# A nanobody against YybR, step by step

Our target is the putative HTH-type transcriptional regulator YybR, from the PVC group.

Target sequence: MQVSVFMTSPKPKVSVMKPESHRSPCPVACTLDLIGDKWTLLVVRDLALGKSHFSEFQKSPEGIATNILSNRLARLLEHGIVEKYPSETIPSREAYRLTKKGKTLKPILKSIFNWGLKYIEGTKPFDEMEQTS

Starting nanobody, numbered sequentially along the chain: QVQLQESGGGSVQAGGSLRLSCVASGSVSGIKLYDWYRQAPGKQRELVAGIYTNGNTNYGDFVKGRFTISRDNAKNTVYLQMDSLKPEDTAVYYCAAELLFGDSSEPDYWGHGTQVTVSS

Predicted complex (target, then binder):
Amino acid sequence: MQVSVFMTSPKPKVSVMKPESHRSPCPVACTLDLIGDKWTLLVVRDLALGKSHFSEFQKSPEGIATNILSNRLARLLEHGIVEKYPSETIPSREAYRLTKKGKTLKPILKSIFNWGLKYIEGTKPFDEMEQTS
Amino acid sequence: QVQLQESGGGSVQAGGSLRLSCVASGSVSGIKLYDWYRQAPGKQRELVAGIYTNGNTNYGDFVKGRFTISRDNAKNTVYLQMDSLKPEDTAVYYCAAELLFGDSSEPDYWGHGTQVTVSS
């Protein structure tokens, strides 16, 4: 029975497997259980670009549906990857940002980006796709 | 290949103000976040403020409205306006820059730092 910081307060219960929330104790499998869907790392990418409001994530070209976005943000909040803060531009709305833990996903994003650029035809360097003005 | 150069540090009495500047040069197009960090003697370096290239900002909890980060895109310059300074704000202040696809969770580029000293 293994326990990680993501799964419980610091004294996990160490390990069972099956346990409770994981298919196996393999760190790759556990990581994919958290971020291995089509959308979660795209939300992380958008946060790293400085997007902070729900509507900004919806406008990304991959077209995430509202219910999926809500679910993924909730999961990222639960695991301490994202935190909420009061919006400085829209006072009555919450904004989201990456935590320090969340920023540790940037090297993973880099590896995924570089692999896709090298091996998946039709992909483009990020600066050719980015327009942030 | 990004260079960051801070300026504007110095000595000021408690309650005073300073404005720090950081000029970025080199291959700056990949930078998505500029930060100010500070480090007092014997303490760990801590985030003061950050500004994304889309204009969104964040602040360390201790700032509480006393400091404002801003950016002039045309000059590739980031500013930190520090008001209501306290002796505990005494530190070396560092400009830092983060790439979207960096190799770690830490900023990718650092300036050399500028000393801010606040006397009571």

Every structure and every verdict on binding here is a computed prediction, not a measurement.

## Step 1: V28T+K32R

Relative to the starting sequence, V28T+K32R is predicted to favor complex formation. In the binder's CDR1, position 28 makes no steady contact either way. Arginine 32, like the lysine it replaces, rests against target L49 and forms a salt bridge with target E130, though it leaves target F126. Binder T57 also loses its hydrogen bond to target E88, so the contacts don't explain the gain. This variant becomes the parent sequence, the one we build on and compare against.

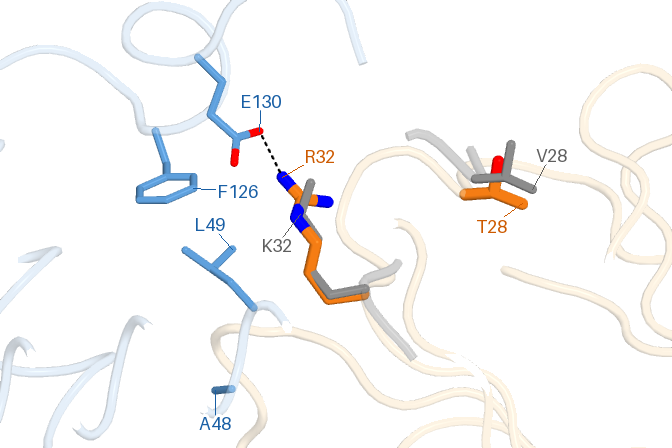
K32R and V28T, with old side chains in gray, new ones in orange, and target A48, L49, F126 and E130 in blue. In every panel, a dashed line is a polar contact in that particular model; only those that persist from model to model count as bonds in the text.

## Step 2: R32Y+E106T

Our model suggests that R32Y+E106T severely hinders recognition of the target. Tyrosine still lies against target L49, but the salt bridge to target E130 is gone. In CDR3, threonine gives up the bridge to target K100. Lost charge pairing is a plausible cause, and we keep the parent sequence.

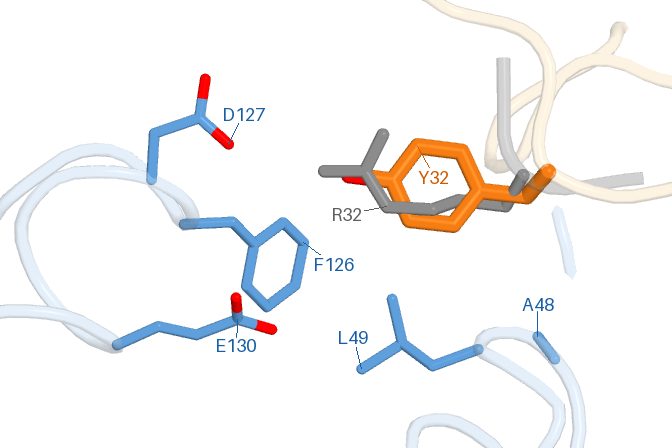
R32Y beside target L49, F126 and E130.

## Step 3: L33K+D103L

All told, the L33K+D103L variant is predicted to bind far more weakly. It has no reliable pose, so we reason from the parent sequence. Binder D103 pairs with target K110, which leucine cannot do, and binder L33 grazes target K103, which might repel a new lysine. Neither mutation stays.

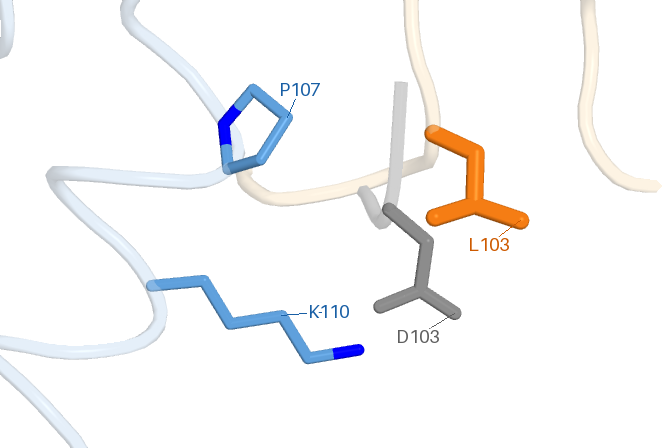
D103L beside target P107 and K110.

## Step 4: Y59F+F101N

With Y59F+F101N, the binder is predicted to underperform the parent sequence badly. Binder Y59 only brushes target R97, whereas F101 in CDR3 nestles against target L109, K110, F113 and F126. A small polar asparagine probably suits that greasy patch poorly, although the variant's placement is uncertain. We drop both mutations.

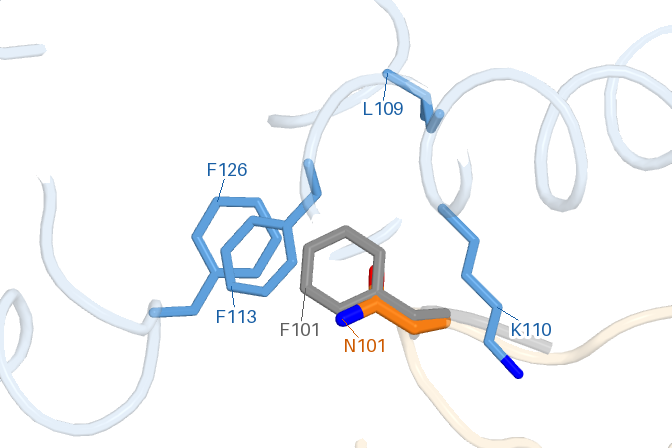
F101N among target L109, K110, F113 and F126.

## Step 5: N58Q+E98D

N58Q+E98D may, by our prediction, render the binder less potent at binding. Position 58 stays at the fringe of the interface, near target R97. Binder E98 forms salt bridges with target K103 and K106, but aspartate scarcely reaches K106. The charge is the same, which suggests that length matters. The parent sequence stands.

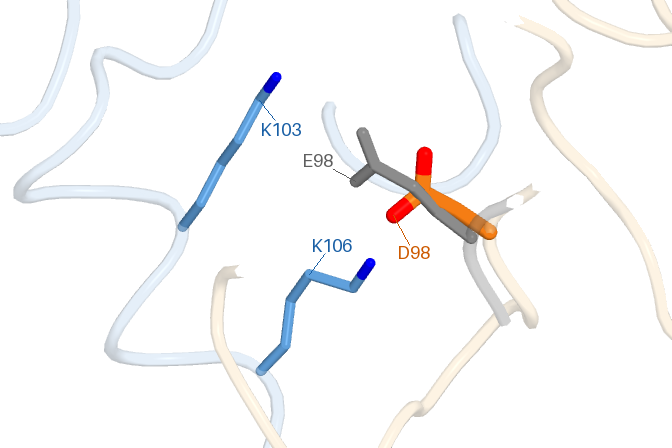
E98D beside target K103 and K106.

## Step 6: E98G+F101H

For the E98G+F101H variant, the predicted strength of binding shrinks sharply. No trustworthy pose emerges. Glycine has no side chain to pair with target K103 and K106, and histidine offers a more polar ring to target L109 and F113. Either could be costly, and we keep neither.

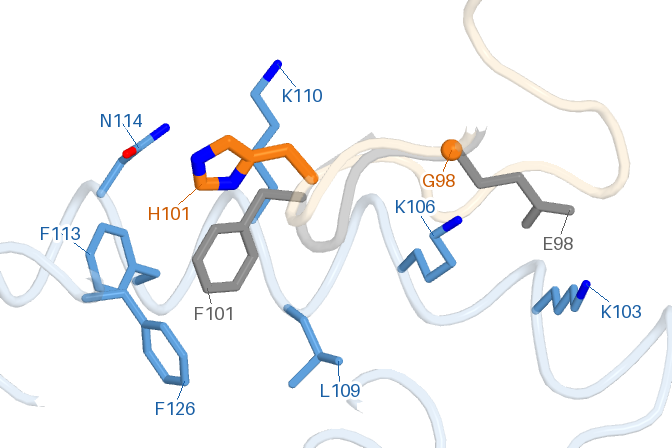
F101H and E98G laid onto the parent's pose, with target K103, K106, L109 and F113.

## Step 7: Y52D+N56F

Relative to the parent sequence, Y52D+N56F seems in the model to strongly disfavor complex formation. In the parent's CDR2, Y52 leans on target L49 and G50, while N56 hydrogen-bonds to target S52 and the G50 backbone. The variant cannot be placed with confidence, but aspartate presumably sacrifices the packing, and a phenyl ring cannot make those bonds. Both are discarded.

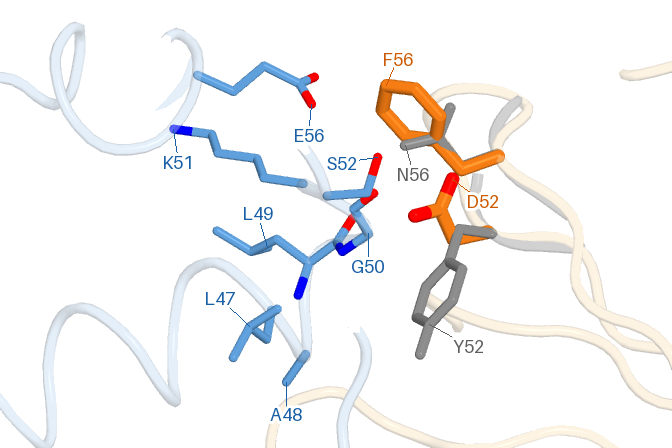
N56F and Y52D laid onto the parent's pose, with target L49, G50 and S52.

## Step 8: N56E+L99R

Our model suggests that N56E+L99R greatly hinders recognition. Glutamate replaces the amide that bonds to target G50 and S52. Binder L99 holds target K106 through a backbone hydrogen bond, so arginine there could bring like charges together. Without a dependable pose, we can't tell which matters. We stay with the parent sequence.

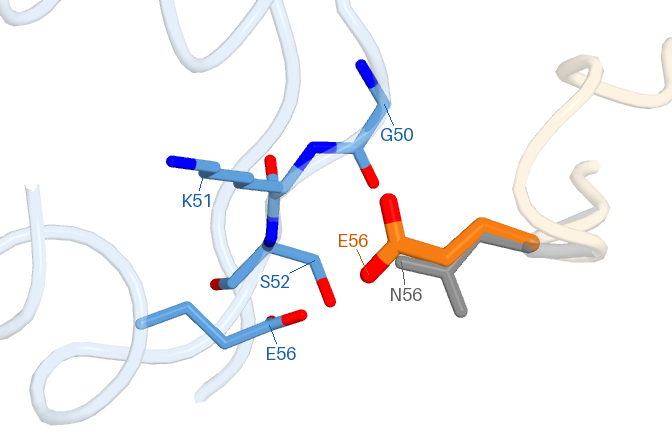
N56E laid onto the parent's pose, with target G50, K51, S52 and E56.

## Step 9: N58W+Y59R

All told, the N58W+Y59R variant is expected to bind more strongly. Both old CDR2 residues merely skim target R97. Now tryptophan lies against target Y85 and R97, and arginine engages target E88 through packing, a salt bridge and a backbone hydrogen bond. Binder N56 and T57 gain hydrogen bonds too, while some packing on target L49 and K103 is lost.

A broad ring and a complementary charge plausibly make better use of this surface, though we can't divide the credit. Both mutations join the parent sequence.

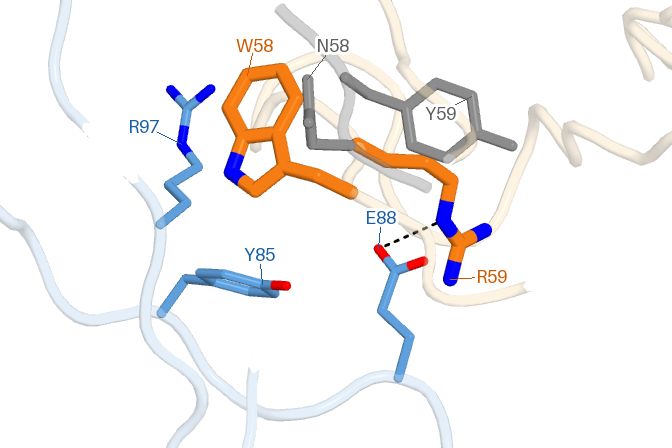
N58W and Y59R with target Y85, E88 and R97.

## Step 10: F101N+G102D

Carrying F101N+G102D, the binder falls far short of the parent sequence in predicted binding. Again we remove the ring that sits on target L109 and F113, and again the pose is unresolved. Binder G102 lightly touches target K106 and P107, and replacing it may also restrict the loop's shape. We leave both behind.

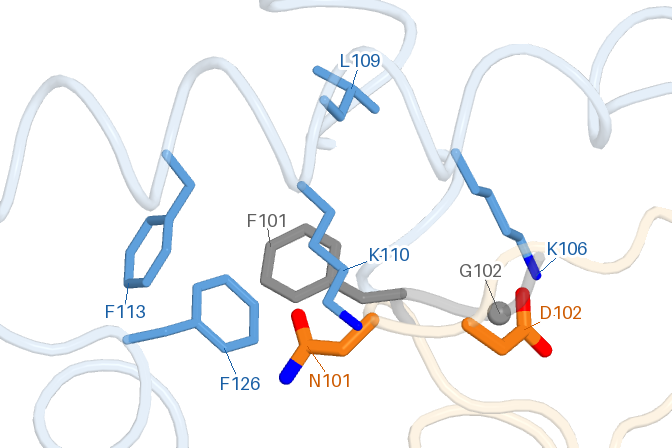
F101N and G102D with target K106, L109, K110 and F113.

## Step 11: L100Q+E106I

L100Q+E106I is predicted to render the binder much less potent at binding. Binder L100 covers target A48, L49 and F126, a nonpolar surface that glutamine should suit less well, and isoleucine cannot keep the salt bridge to target K100. That is inference, since the model settles on no firm pose. The parent sequence is unchanged.

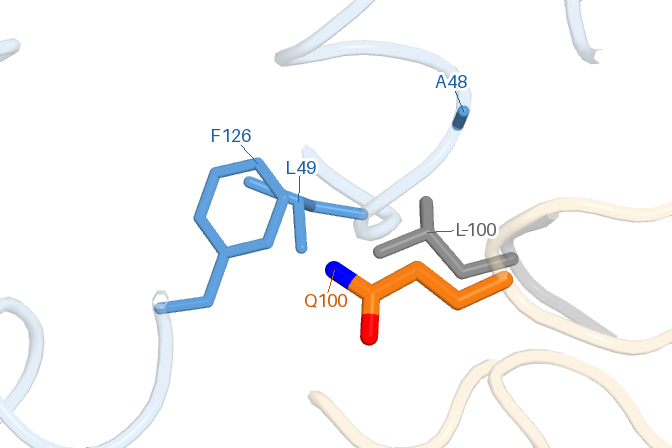
L100Q laid onto the parent's pose, with target A48, L49 and F126.

## Step 12: Y52L+L100P

For Y52L+L100P, computed binding strength drops steeply. Leucine 52 still meets target G50, and proline 100 keeps target A48 and L49 but loses F126. Contacts shift elsewhere as well: some appear, while binder N56 loses its bond to the target G50 backbone. Proline's rigidity or the missing tyrosine ring may reseat the loops. Neither mutation is kept.

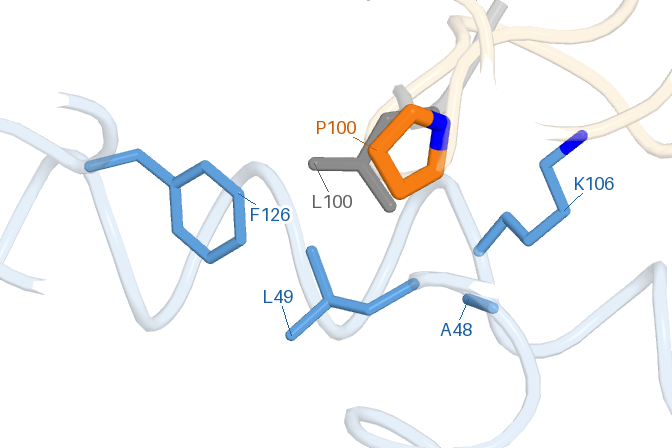
L100P with target A48, L49, K106 and F126.

## Step 13: W58D+E106Q

Compared with the parent sequence, W58D+E106Q is predicted to disfavor complex formation heavily. Notice that aspartate gains a salt bridge with target R97. But the packing on target Y85 goes, neighboring CDR2 hydrogen bonds break, and glutamine 106 lets go of target K100. The new charge pair apparently cannot cover those losses, so we reject the variant.

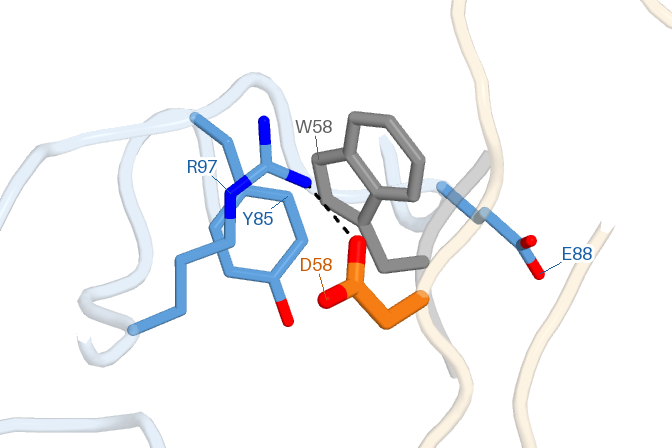
W58D with target Y85, E88 and R97.

## Step 14: R32I+L99T

Our model suggests that R32I+L99T hinders recognition. By now binder R32 makes only glancing contact with target A48 and L49, and isoleucine just grazes A48. Threonine 99 preserves the backbone bond to target K106. Binder N54 and N56 lose some packing, but the contacts offer no clear explanation. We retain the parent sequence.

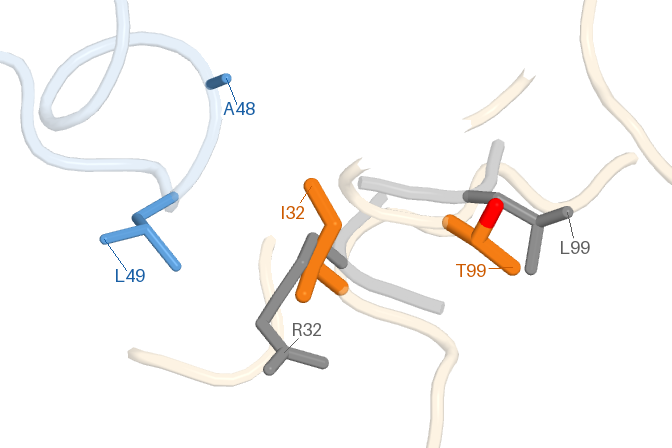
R32I and L99T with target A48 and L49.

## Step 15: E98T+E106Q

All told, the E98T+E106Q variant binds far more weakly in the prediction. The parent's two glutamates face target K100, K103 and K106, and both replacements are neutral. We have no convincing pose, but losing the attraction to those lysines is a likely cause. Both glutamates stay.

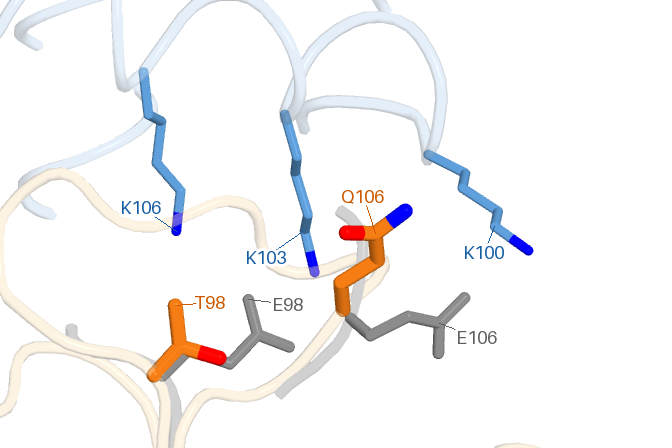
E98T and E106Q laid onto the parent's pose, with target K100, K103 and K106.

## Step 16: T57G+S104A

With T57G+S104A, the modeled binder underperforms the parent sequence. Alanine picks up packing on target T104 and P107, but glycine gives up threonine's hydrogen bonds to target Y85 and E88. Binder R59 also loses its backbone bond to target E88, and binder E106 its bridge to target K100. The losses seem to outweigh the gain, and we set the pair aside.

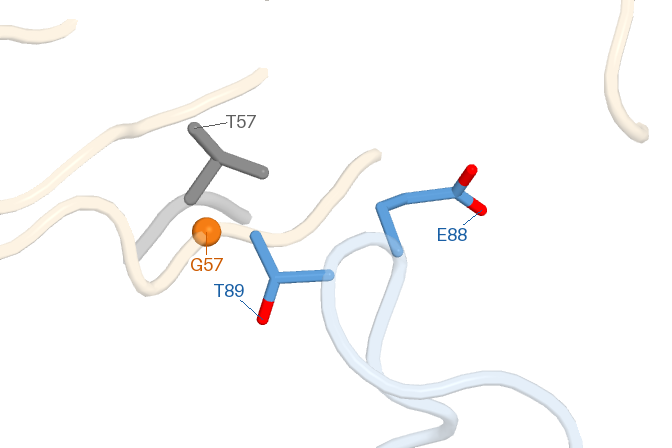
T57G beside target E88 and T89.

## Step 17: N56E+S105P

N56E+S105P may render the binder more potent at binding, according to the model. Binder residue 56 trades its bonds to target G50 and E56 for hydrogen bonds to target H53, S87 and T89 and the backbone of E88 and T89. It also fits against target S52 and A95. The longer side chain appears to reach a cluster of donors suited to a carboxylate. In CDR3, proline rests on target K103 and T104, where serine lay against K100.

Remember that N56E fares badly in step 8. Its companion mutation and the parent sequence both differ here, so neither step isolates its effect. We carry both mutations forward.

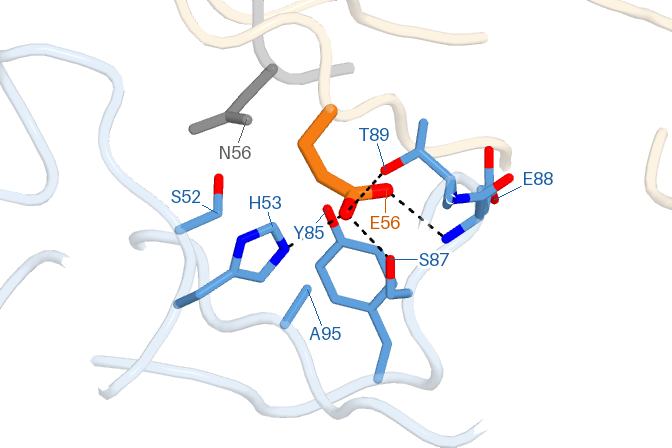
N56E among target S52, H53, S87, E88, T89 and A95.

## Step 18: E56Q+D103S

For the E56Q+D103S variant, the expected strength of binding shrinks dramatically. Glutamine contacts target S52 but abandons the network around target H53, S87 and T89. It is about the size of glutamate, which hints that the network needs the carboxylate. Serine, however, also forfeits the salt bridge to target K110, so either mutation could be responsible. We keep neither.

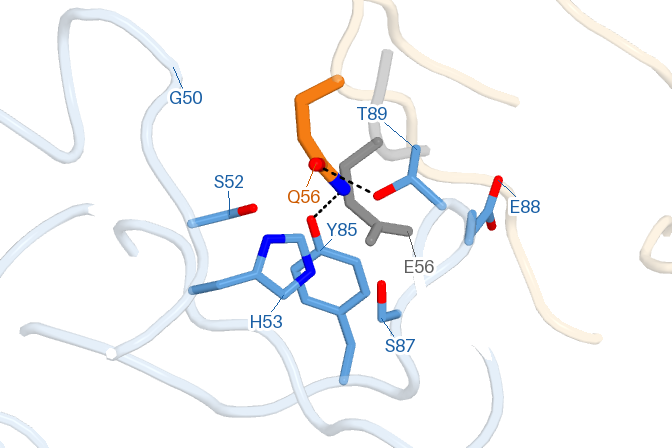
E56Q with target S52, H53, S87 and T89.

## What this target wants from a binder

The best design overall comes from step 17 and carries V28T+K32R+N56E+N58W+Y59R+S105P. It is predicted to bind far better than the starting nanobody, with a confidently modeled interface.

Final sequence: QVQLQESGGGSVQAGGSLRLSCVASGSTSGIRLYDWYRQAPGKQRELVAGIYTNGETWRGDFVKGRFTISRDNAKNTVYLQMDSLKPEDTAVYYCAAELLFGDSPEPDYWGHGTQVTVSS

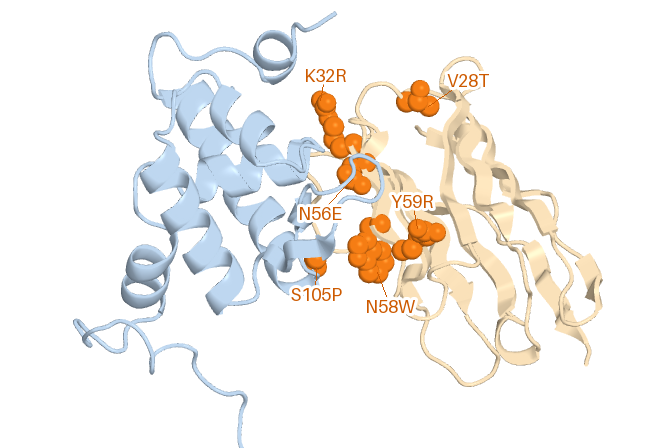
The whole final complex, with the target in pale blue, the binder in pale orange, and side chains that differ from the start as orange spheres.

Because the mutations come in pairs, each preference we draw from them is an inference. In the binder's CDR3, the predictions favor a hydrophobic center flanked by acids. Binder L100 covers target A48 and L49, and binder F101 sits against target L109, K110 and F113. Around them, binder E98 pairs with target K103 and K106, binder D103 with target K110, and binder E106 with target K100.

In CDR2, they favor a glutamate at 56 to accept hydrogen bonds from target H53, S87 and T89, and a large aromatic at 58 for target Y85 and R97. Threonine 57 and arginine 59 both hold target E88. Binder R32 in CDR1 and Y52 in CDR2, beside target L49 and G50, also appear worth keeping.

The predictions disfavor variants that neutralize the CDR3 acids, shorten binder E98, put polar residues at 100 or 101 or proline at 100, or strip the rings from 52 or 58. Above all, they favor adding contacts through CDR2 while CDR3 keeps its hydrophobic grip and its salt bridges.